Q: The surface this nanobody covers on bacterial aspartate 1-decarboxylase consists of strands near the target's C-terminus, with neighboring loops and helices.

The target is: MLREMLGGKIHSATLTETRLDYEGSCAVDRDLLDAAGIAVYERVHIYNINNGNRLDTYAIPAKRGSGKIGLNGAAARLGQAGDKVIIASYVQISDEELPKHRCKVVLVDGRNRVTKLISHKSERPK

The starting nanobody is: QVQLAETGGGLVQPGGARTLSCAASESVSSFLVAGWYRQAPGKPRELVAEIYDGGGTFYGDSLKGRFTISRDNAANTVNLQMNNLAPEDTALYYCNATLVRNGRLLKYWGQGTQVTVSS

Modelled complex:
């Protein structure tokens, strides 16, 4: 049986820009992607804390250390600069892989610098 | 520049115990992740243990609960307690640390300390 499990999450990051006239994607500072274990072009889910909107798209890299978090294309309608977002990636994990699976959670400050890294092991249902 | 220095290696009898220490030139409380890795001759480097500042400790699959990582803020070290050592634990042991410097997320490595378990 495959379970869809949290792979990585960037929690309460600040959108720095939106670009309506651009190909749909989410641009993310590559340091944040690496910290969360999210690959370039990996599917990500974005939850806007400010307005409740949710969307999925794919991640593209922004310059390391820039703190950039951008919504491009149609996604730009679902937030604005200054909004707080959660960026999450999910992976499919077999029951055999589950004891070895762990997620990575990235906490950031208002400039999208990493302030805490957390890793949780997956646990079987009891 | 962050400098990491491993100590505590040496020759150990099978079944023995040993604590490795990683001293740091900066406060270990600033490390977002600290870890121990090892490399045996002819093998790839493998994770031994990691400790996350926001929570979570993780160990390599082959360690069977024999190793414990901890952070000692008073001594300013990241420590690896190794119990019930076996010849397969013979390796060069490295510590590393991840932190933010000049707005960047960077990793630093020590030079390593050798642990040799007699056969």
């Amino acid at each position: 049986m495959l379970r869809e499990m949290l792979g990585g999450k960037i929690h309460s990051a600040t959108l720095t820009e939106t670009r309506l006239d651009y190909e749909g994607s989410c641009a993310v500072d590559r340091d944040l992607l690496d910290a969360a274990g999210i690959a370039v072009y990996e599917r990500v889910h974005i939850y806007n804390i400010n307005n409740g909107n949710r969307l999925d798209t794919y991640a593209i890299p922004a310059k390391r250390g820039s703190g950039k978090i951008g919504l491009n294309g149609a996604a730009a309608r679902l937030g604005q600069a200054g909004d707080k977002v959660i960026i999450a990636s999910y992976v499919q994990i077999s029951d055999e892989e589950l004891p070895k699976h762990r997620c990575k959670v990235v906490l950031v400050d208002g400039r999208n610098r990493v302030t805490k890294l957390i890793s949780h092991k997956s646990e079987r249902p009891k | 520049q962050v400098q990491l220095a491993e100590t505590g290696g040496g020759l150990v009898q099978p079944g023995g115990a040993r604590t490795l220490s990683c001293a740091a030139s900066e406060s270990v409380s600033s490390f977002l992740v600290a870890g121990w890795y090892r490399q045996a001759p002819g093998k790839p480097r493998e994770l031994v243990a990691e400790i996350y500042d926001g929570g979570g400790t993780f160990y390599g699959d082959s360690l069977k609960g024999r190793f414990t990582i901890s952070r000692d803020n008073a001594a300013n070290t990241v420590n690896l307690q190794m119990n019930n050592l076996a010849p397969e634990d013979t390796a060069l042991y490295y510590c590393n640390a991840t932190l933010v410097r000049n707005g960047r997320l960077l990793k630093y490595w020590g030079q390593g300390t050798q642990v040799t378990v007699s056969s």

How should I read the changes?

A: All structures and outcomes here are computed rather than measured, so real binding may differ. Numbering is sequential along each chain, not by an antibody scheme, and residues are the nanobody's unless marked as the target's.

Q: What comes of Asp53→Ser, Gly56→Asn and Leu106→Ile?

A: In CDR2, Asp53 lies against target Lys116 and hydrogen-bonds to the backbone of target Leu117, while Gly56 grazes target Ser119. Leu106 in CDR3 has no stable contact. The step is expected to help, and all three substitutions are kept. Asn56 now hydrogen-bonds to target Ser119's backbone, and Tyr52 to target Arg102. These gains may outweigh the contacts that Val33, position 53 and Gly54 lose with target Leu117.

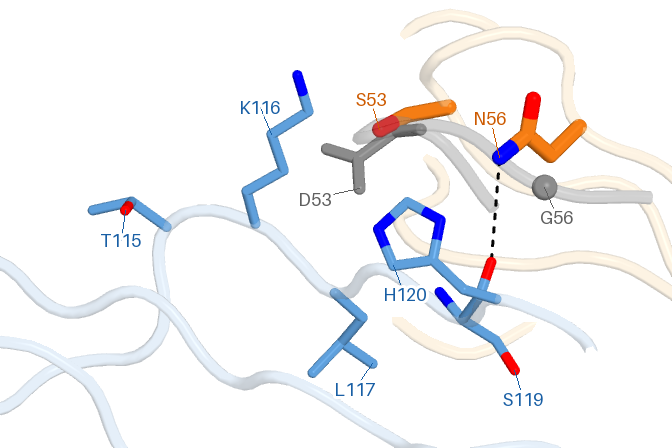
Asp53→Ser and Gly56→Asn near target Lys116, Leu117 and Ser119, with old side chains gray, new ones orange and target residues blue. Throughout, dashed lines are the polar contacts of just the one model drawn; only those that persist from model to model count as bonds in the text.

Q: And Asn56→Gln, Gly103→Ser and Arg104→Trp?

A: Asn56 makes that backbone bond. In CDR3, Gly103 brushes target Gly65 and Arg113, and Arg104 forms a salt bridge with target Asp31 while lying against the like-charged target Arg64. The combination is computed to be strongly unfavorable. No reliable pose emerges, so the lost salt bridge is only a possible cause.

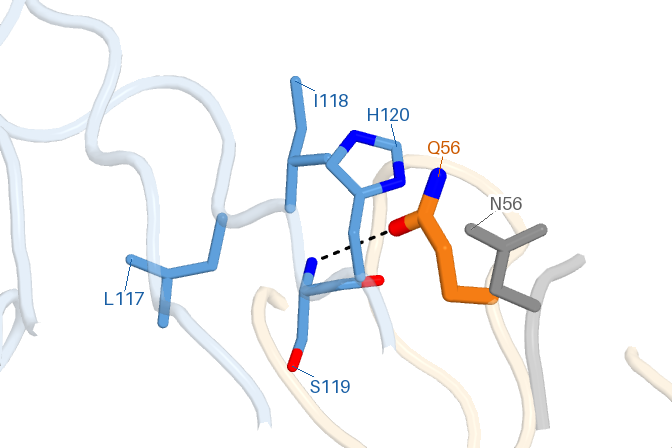
Asn56→Gln near target Ile118, Ser119 and His120.

Q: What about Tyr52→Phe with Thr98→Tyr?

A: Tyr52 bonds to target Arg102 and rests on target Leu117, Ile118 and Ser119; Thr98 in CDR3 has no lasting partner. This pair is predicted to diminish binding sharply, leaving the nanobody's placement uncertain. Phenylalanine lacks the hydrogen-bonding hydroxyl, but either substitution could be responsible.

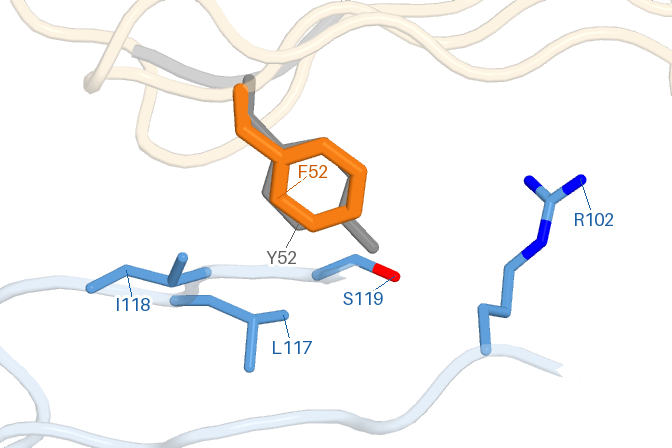
Tyr52→Phe beside target Arg102 and Leu117 to Ser119.

Q: How do Asn56→Lys and Arg104→Ser fare?

A: Asn56 holds target Ser119's backbone, and Arg104 pairs with target Asp31. The change is expected to hurt badly. There is no dependable structure, though serine is probably too short to reach the aspartate and cannot match its charge.

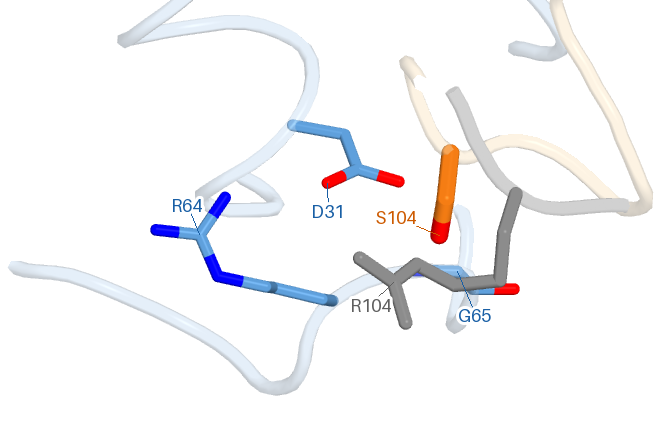
Arg104→Ser, overlaid on the earlier pose, near target Asp31 and Arg64.

Q: What happens with Arg104→Tyr and Leu105→His?

A: Next to Arg104's salt bridge, Leu105 nestles against target Asp31 and Val114, its backbone bonding to that aspartate. The result is computed to be very unfavorable, with no settled pose. Losing both a positive charge and an aliphatic side chain may loosen CDR3.

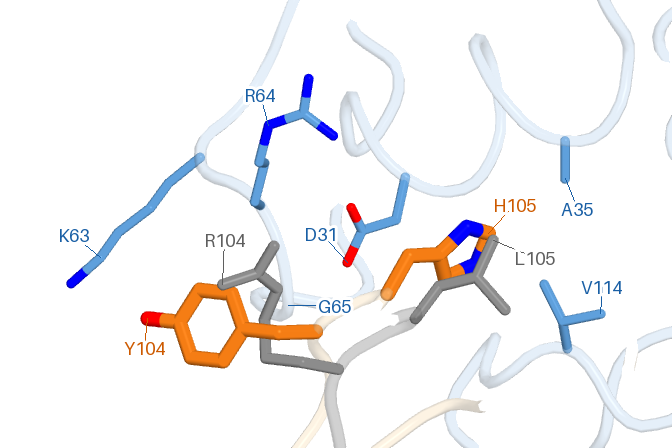
Arg104→Tyr and Leu105→His near target Asp31, Arg64 and Val114.

Q: And Tyr52→Lys with Leu105→Trp?

A: Tyr52 spans target Arg102 and the Leu117 to Ser119 strand, while Leu105 meets target Asp31 and Val114. These substitutions are predicted to diminish binding greatly. The complex is too uncertain to inspect, but lysine might repel the arginine, and tryptophan might be too bulky.

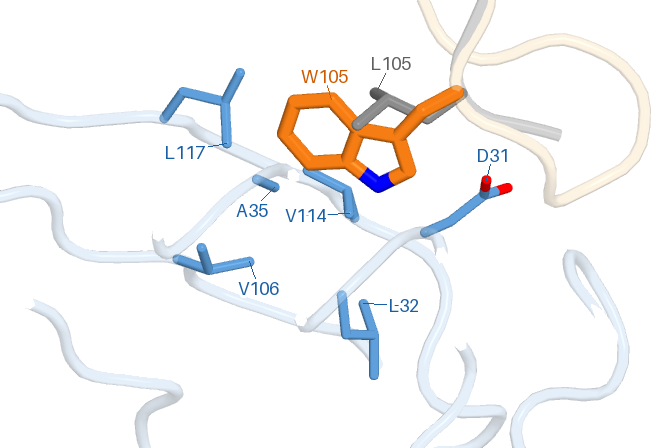
Leu105→Trp, overlaid on the earlier pose, near target Asp31, Ala35 and Val114.

Q: What do Ala34→Ser, Ser53→Asp and Thr98→Tyr do?

A: Ser53 skims target Lys116; Ala34 in CDR1 and Thr98 make no consistent contact. The step is computed to be about neutral and is not kept. Asp53 and Tyr98 touch the target only lightly. Leu32, Val33 and Leu105 gain packing, perhaps offsetting Asn56's lost hydrogen bond and reduced packing by Phe58 and Arg104. Since Tyr98 is tolerated here, Phe52 looks the likelier problem in their earlier pairing.

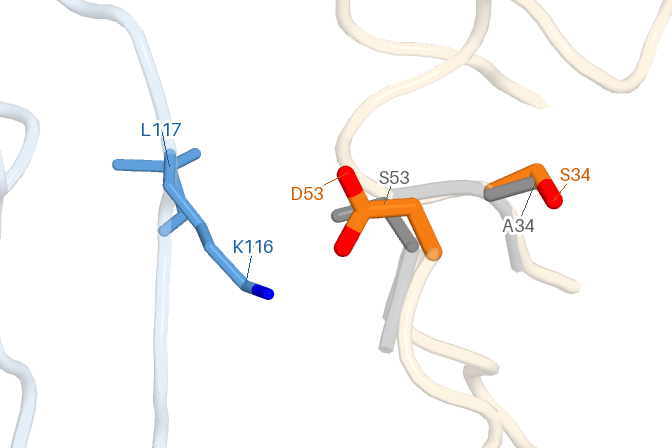
Ser53→Asp and Ala34→Ser with target Lys116 and Leu117.

Q: What of Leu32→Phe, Glu50→Pro and Ser53→Arg?

A: Leu32 in CDR1 sits on target Val114 and Leu117, Glu50 in CDR2 forms a salt bridge with target Arg102, and Ser53 borders target Lys116. Together the substitutions are expected to hurt severely, and no clear pose results. Proline removes the charge and could distort the backbone, while arginine could repel the lysine.

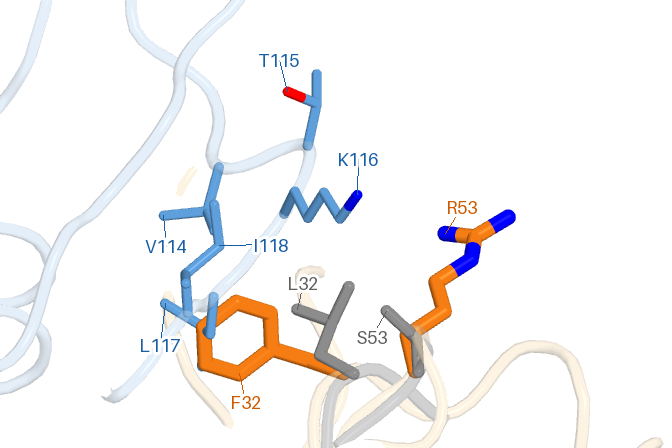
Leu32→Phe and Ser53→Arg, overlaid on the earlier pose, along target Val114 to Ile118.

Q: How about Ser53→Asn, Asn56→Ile and Gly103→Glu?

A: Asn56 bonds to target Ser119, whereas Ser53 only grazes target Lys116, and Gly103 target Gly65 and Arg113. This set is computed to be highly unfavorable. Isoleucine's side chain cannot hydrogen-bond, but without a trustworthy pose the cause stays open.

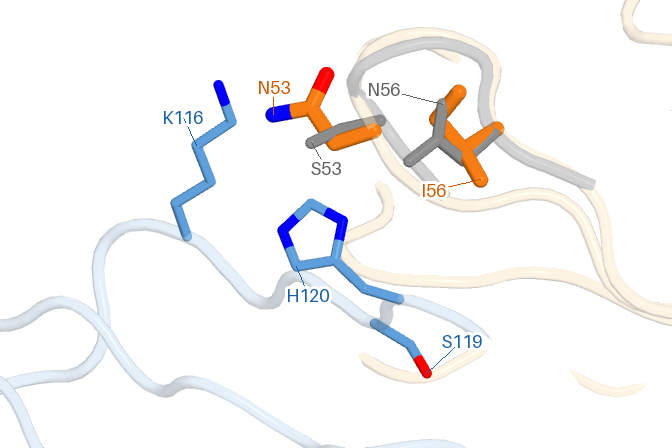
Asn56→Ile and Ser53→Asn, overlaid on the earlier pose, near target Lys116 and Ser119.

Q: And Glu50→Gln with Arg104→Glu?

A: The old residues form salt bridges with target Arg102 and Asp31, respectively. Replacing them is predicted to diminish binding steeply, with no credible placement. Charge is a plausible reason, since one partner becomes neutral and the other would repel the aspartate.

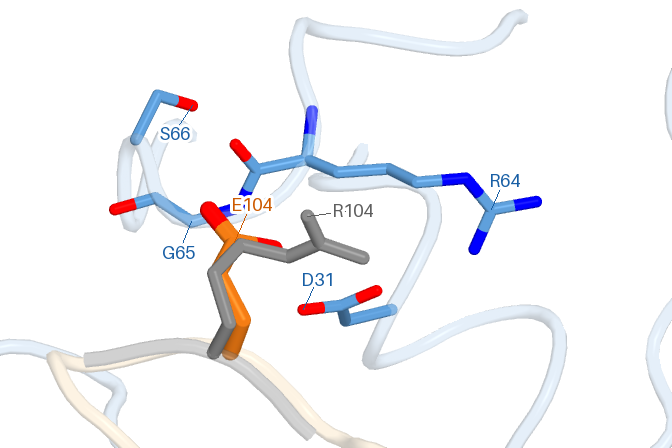
Arg104→Glu, overlaid on the earlier pose, near target Asp31 and Arg64.

Q: What follows from Tyr52→Asp and Gly54→Glu?

A: Tyr52 covers target Leu117 to Ser119 and bonds to target Arg102; Gly54 now has no stable contact. The pair is predicted to boost binding and joins the best design so far. Asp52 hydrogen-bonds to target Ser119's backbone as Asn56 lets go of it, Glu54 forms a salt bridge with target Lys116, and both new residues lean on target Ile118. Leu32, Val33 and Ser53 also gain packing. Acids probably suit this strand's basic surroundings, though neither substitution can be credited alone.

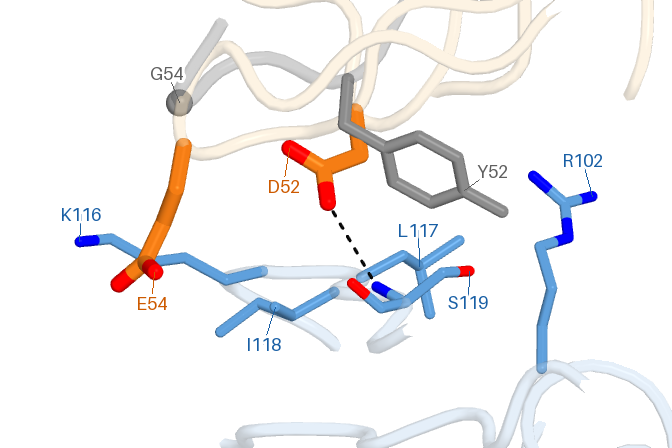
Tyr52→Asp and Gly54→Glu near target Lys116, Ile118 and Ser119.

Q: From there, what about Asp52→Thr and Phe58→Lys?

A: Asp52 has that backbone bond, and Phe58 in CDR2 lies across target Arg102, Ser119 and Lys121. The step is expected to hurt greatly. No convincing pose appears, but lysine would plausibly trade aromatic packing for repulsion between positive charges.

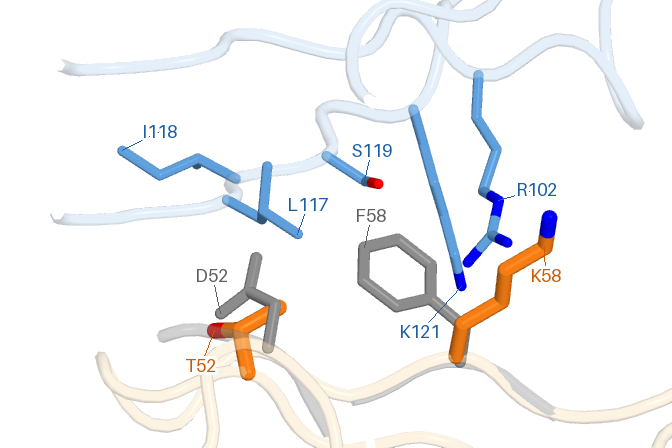
Phe58→Lys and Asp52→Thr, overlaid on the earlier pose, near target Arg102, Ser119 and Lys121.

Q: And Val100→Asn with Gly103→Val?

A: In CDR3, Val100 rests on target Val114, while Gly103 just reaches target Asp31, Gly65 and Arg113. This change is computed to be favorable, and both substitutions carry forward. Asn100 hydrogen-bonds to target Val114's backbone, and Val103 fits against target Gly65 and Arg113. The gain may come from the polar bond, the fuller packing or both.

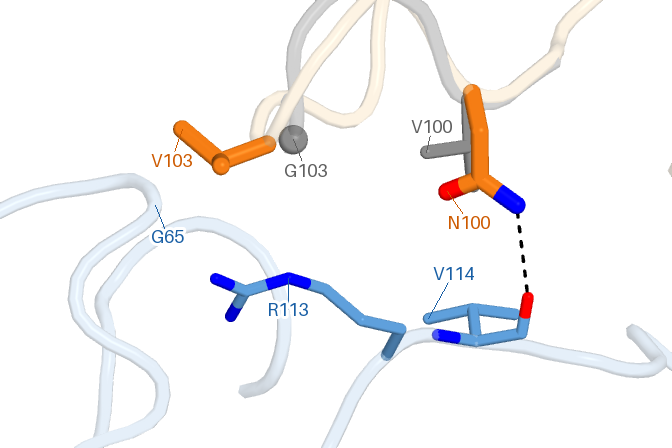
Val100→Asn and Gly103→Val beside target Gly65, Arg113 and Val114.

Q: How do Asp52→Glu and Arg104→Gln compare?

A: Asp52 contacts target Ile118 and Ser119, and Arg104 still pairs with target Asp31. The substitutions are predicted to diminish binding substantially. Glu52 keeps those contacts and adds a bond to target Ser119, while Gln104 bonds to target Arg64's backbone. That apparently cannot make up for losing the salt bridge and Ser53's hold on target Lys116 and Leu117.

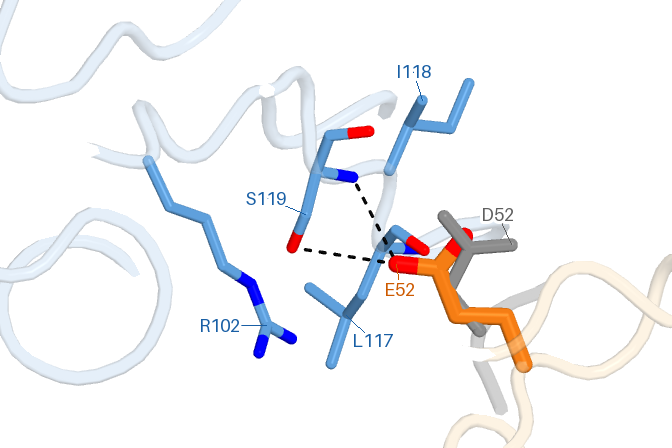
Asp52→Glu near target Arg102, Ile118 and Ser119.

Q: What about Asp52→Tyr, Asn100→Val and Val103→Gly?

A: Asp52 and Asn100 bond to the backbone of target Ser119 and Val114, and Val103 meets target Gly65 and Arg113. Restoring the starting residues is expected to hurt. Their earlier contacts return, as does Asn56's bond, but Ser53 loses its packing on target Lys116 and its bonds to target Leu117's backbone. That loss, along with those in CDR3, may explain the decline.

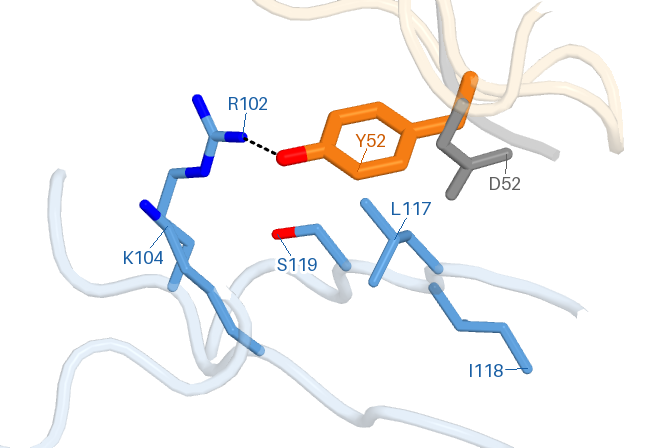
Asp52→Tyr near target Arg102 and Leu117 to Ser119.

Q: Which design is best overall?

A: The one carrying Tyr52→Asp, Asp53→Ser, Gly54→Glu, Gly56→Asn, Val100→Asn, Gly103→Val and Leu106→Ile. Together these are predicted to boost binding greatly over the start, with a confidently modelled interface.

Its sequence is: QVQLAETGGGLVQPGGARTLSCAASESVSSFLVAGWYRQAPGKPRELVAEIDSEGNTFYGDSLKGRFTISRDNAANTVNLQMNNLAPEDTALYYCNATLNRNVRLIKYWGQGTQVTVSS

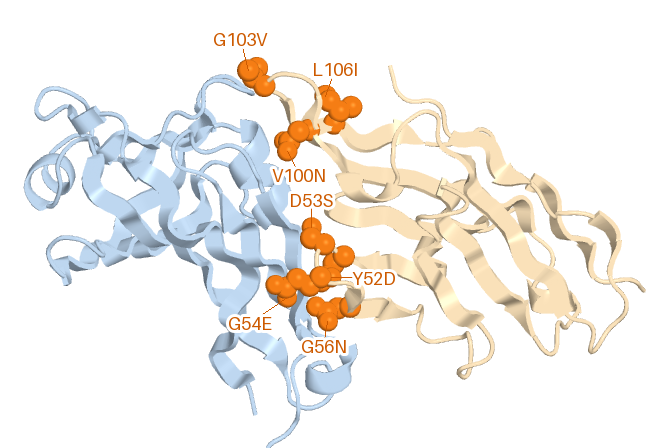
The final complex, with the target pale blue, the nanobody pale orange and side chains that differ from the start as orange spheres.

Q: What does this target want from a binder?

A: The predictions favor acids facing its basic residues: Glu50 at target Arg102, Glu54 at target Lys116 and framework Asp61 at target Lys100. They also favor short polar side chains at 52, 53 and 100 that hydrogen-bond to the backbone of target Ser119, Leu117 and Val114. Nonpolar packing comes from Leu32, Val33, Val103, Leu105 and aromatic Phe58, while Arg104 supplies a positive partner for target Asp31.

They disfavor replacing Arg104, removing Glu50's charge, putting rings at 105, or adding positive charges to CDR2. Each of those changes comes with other substitutions, so these cautions are inferences from recurring patterns.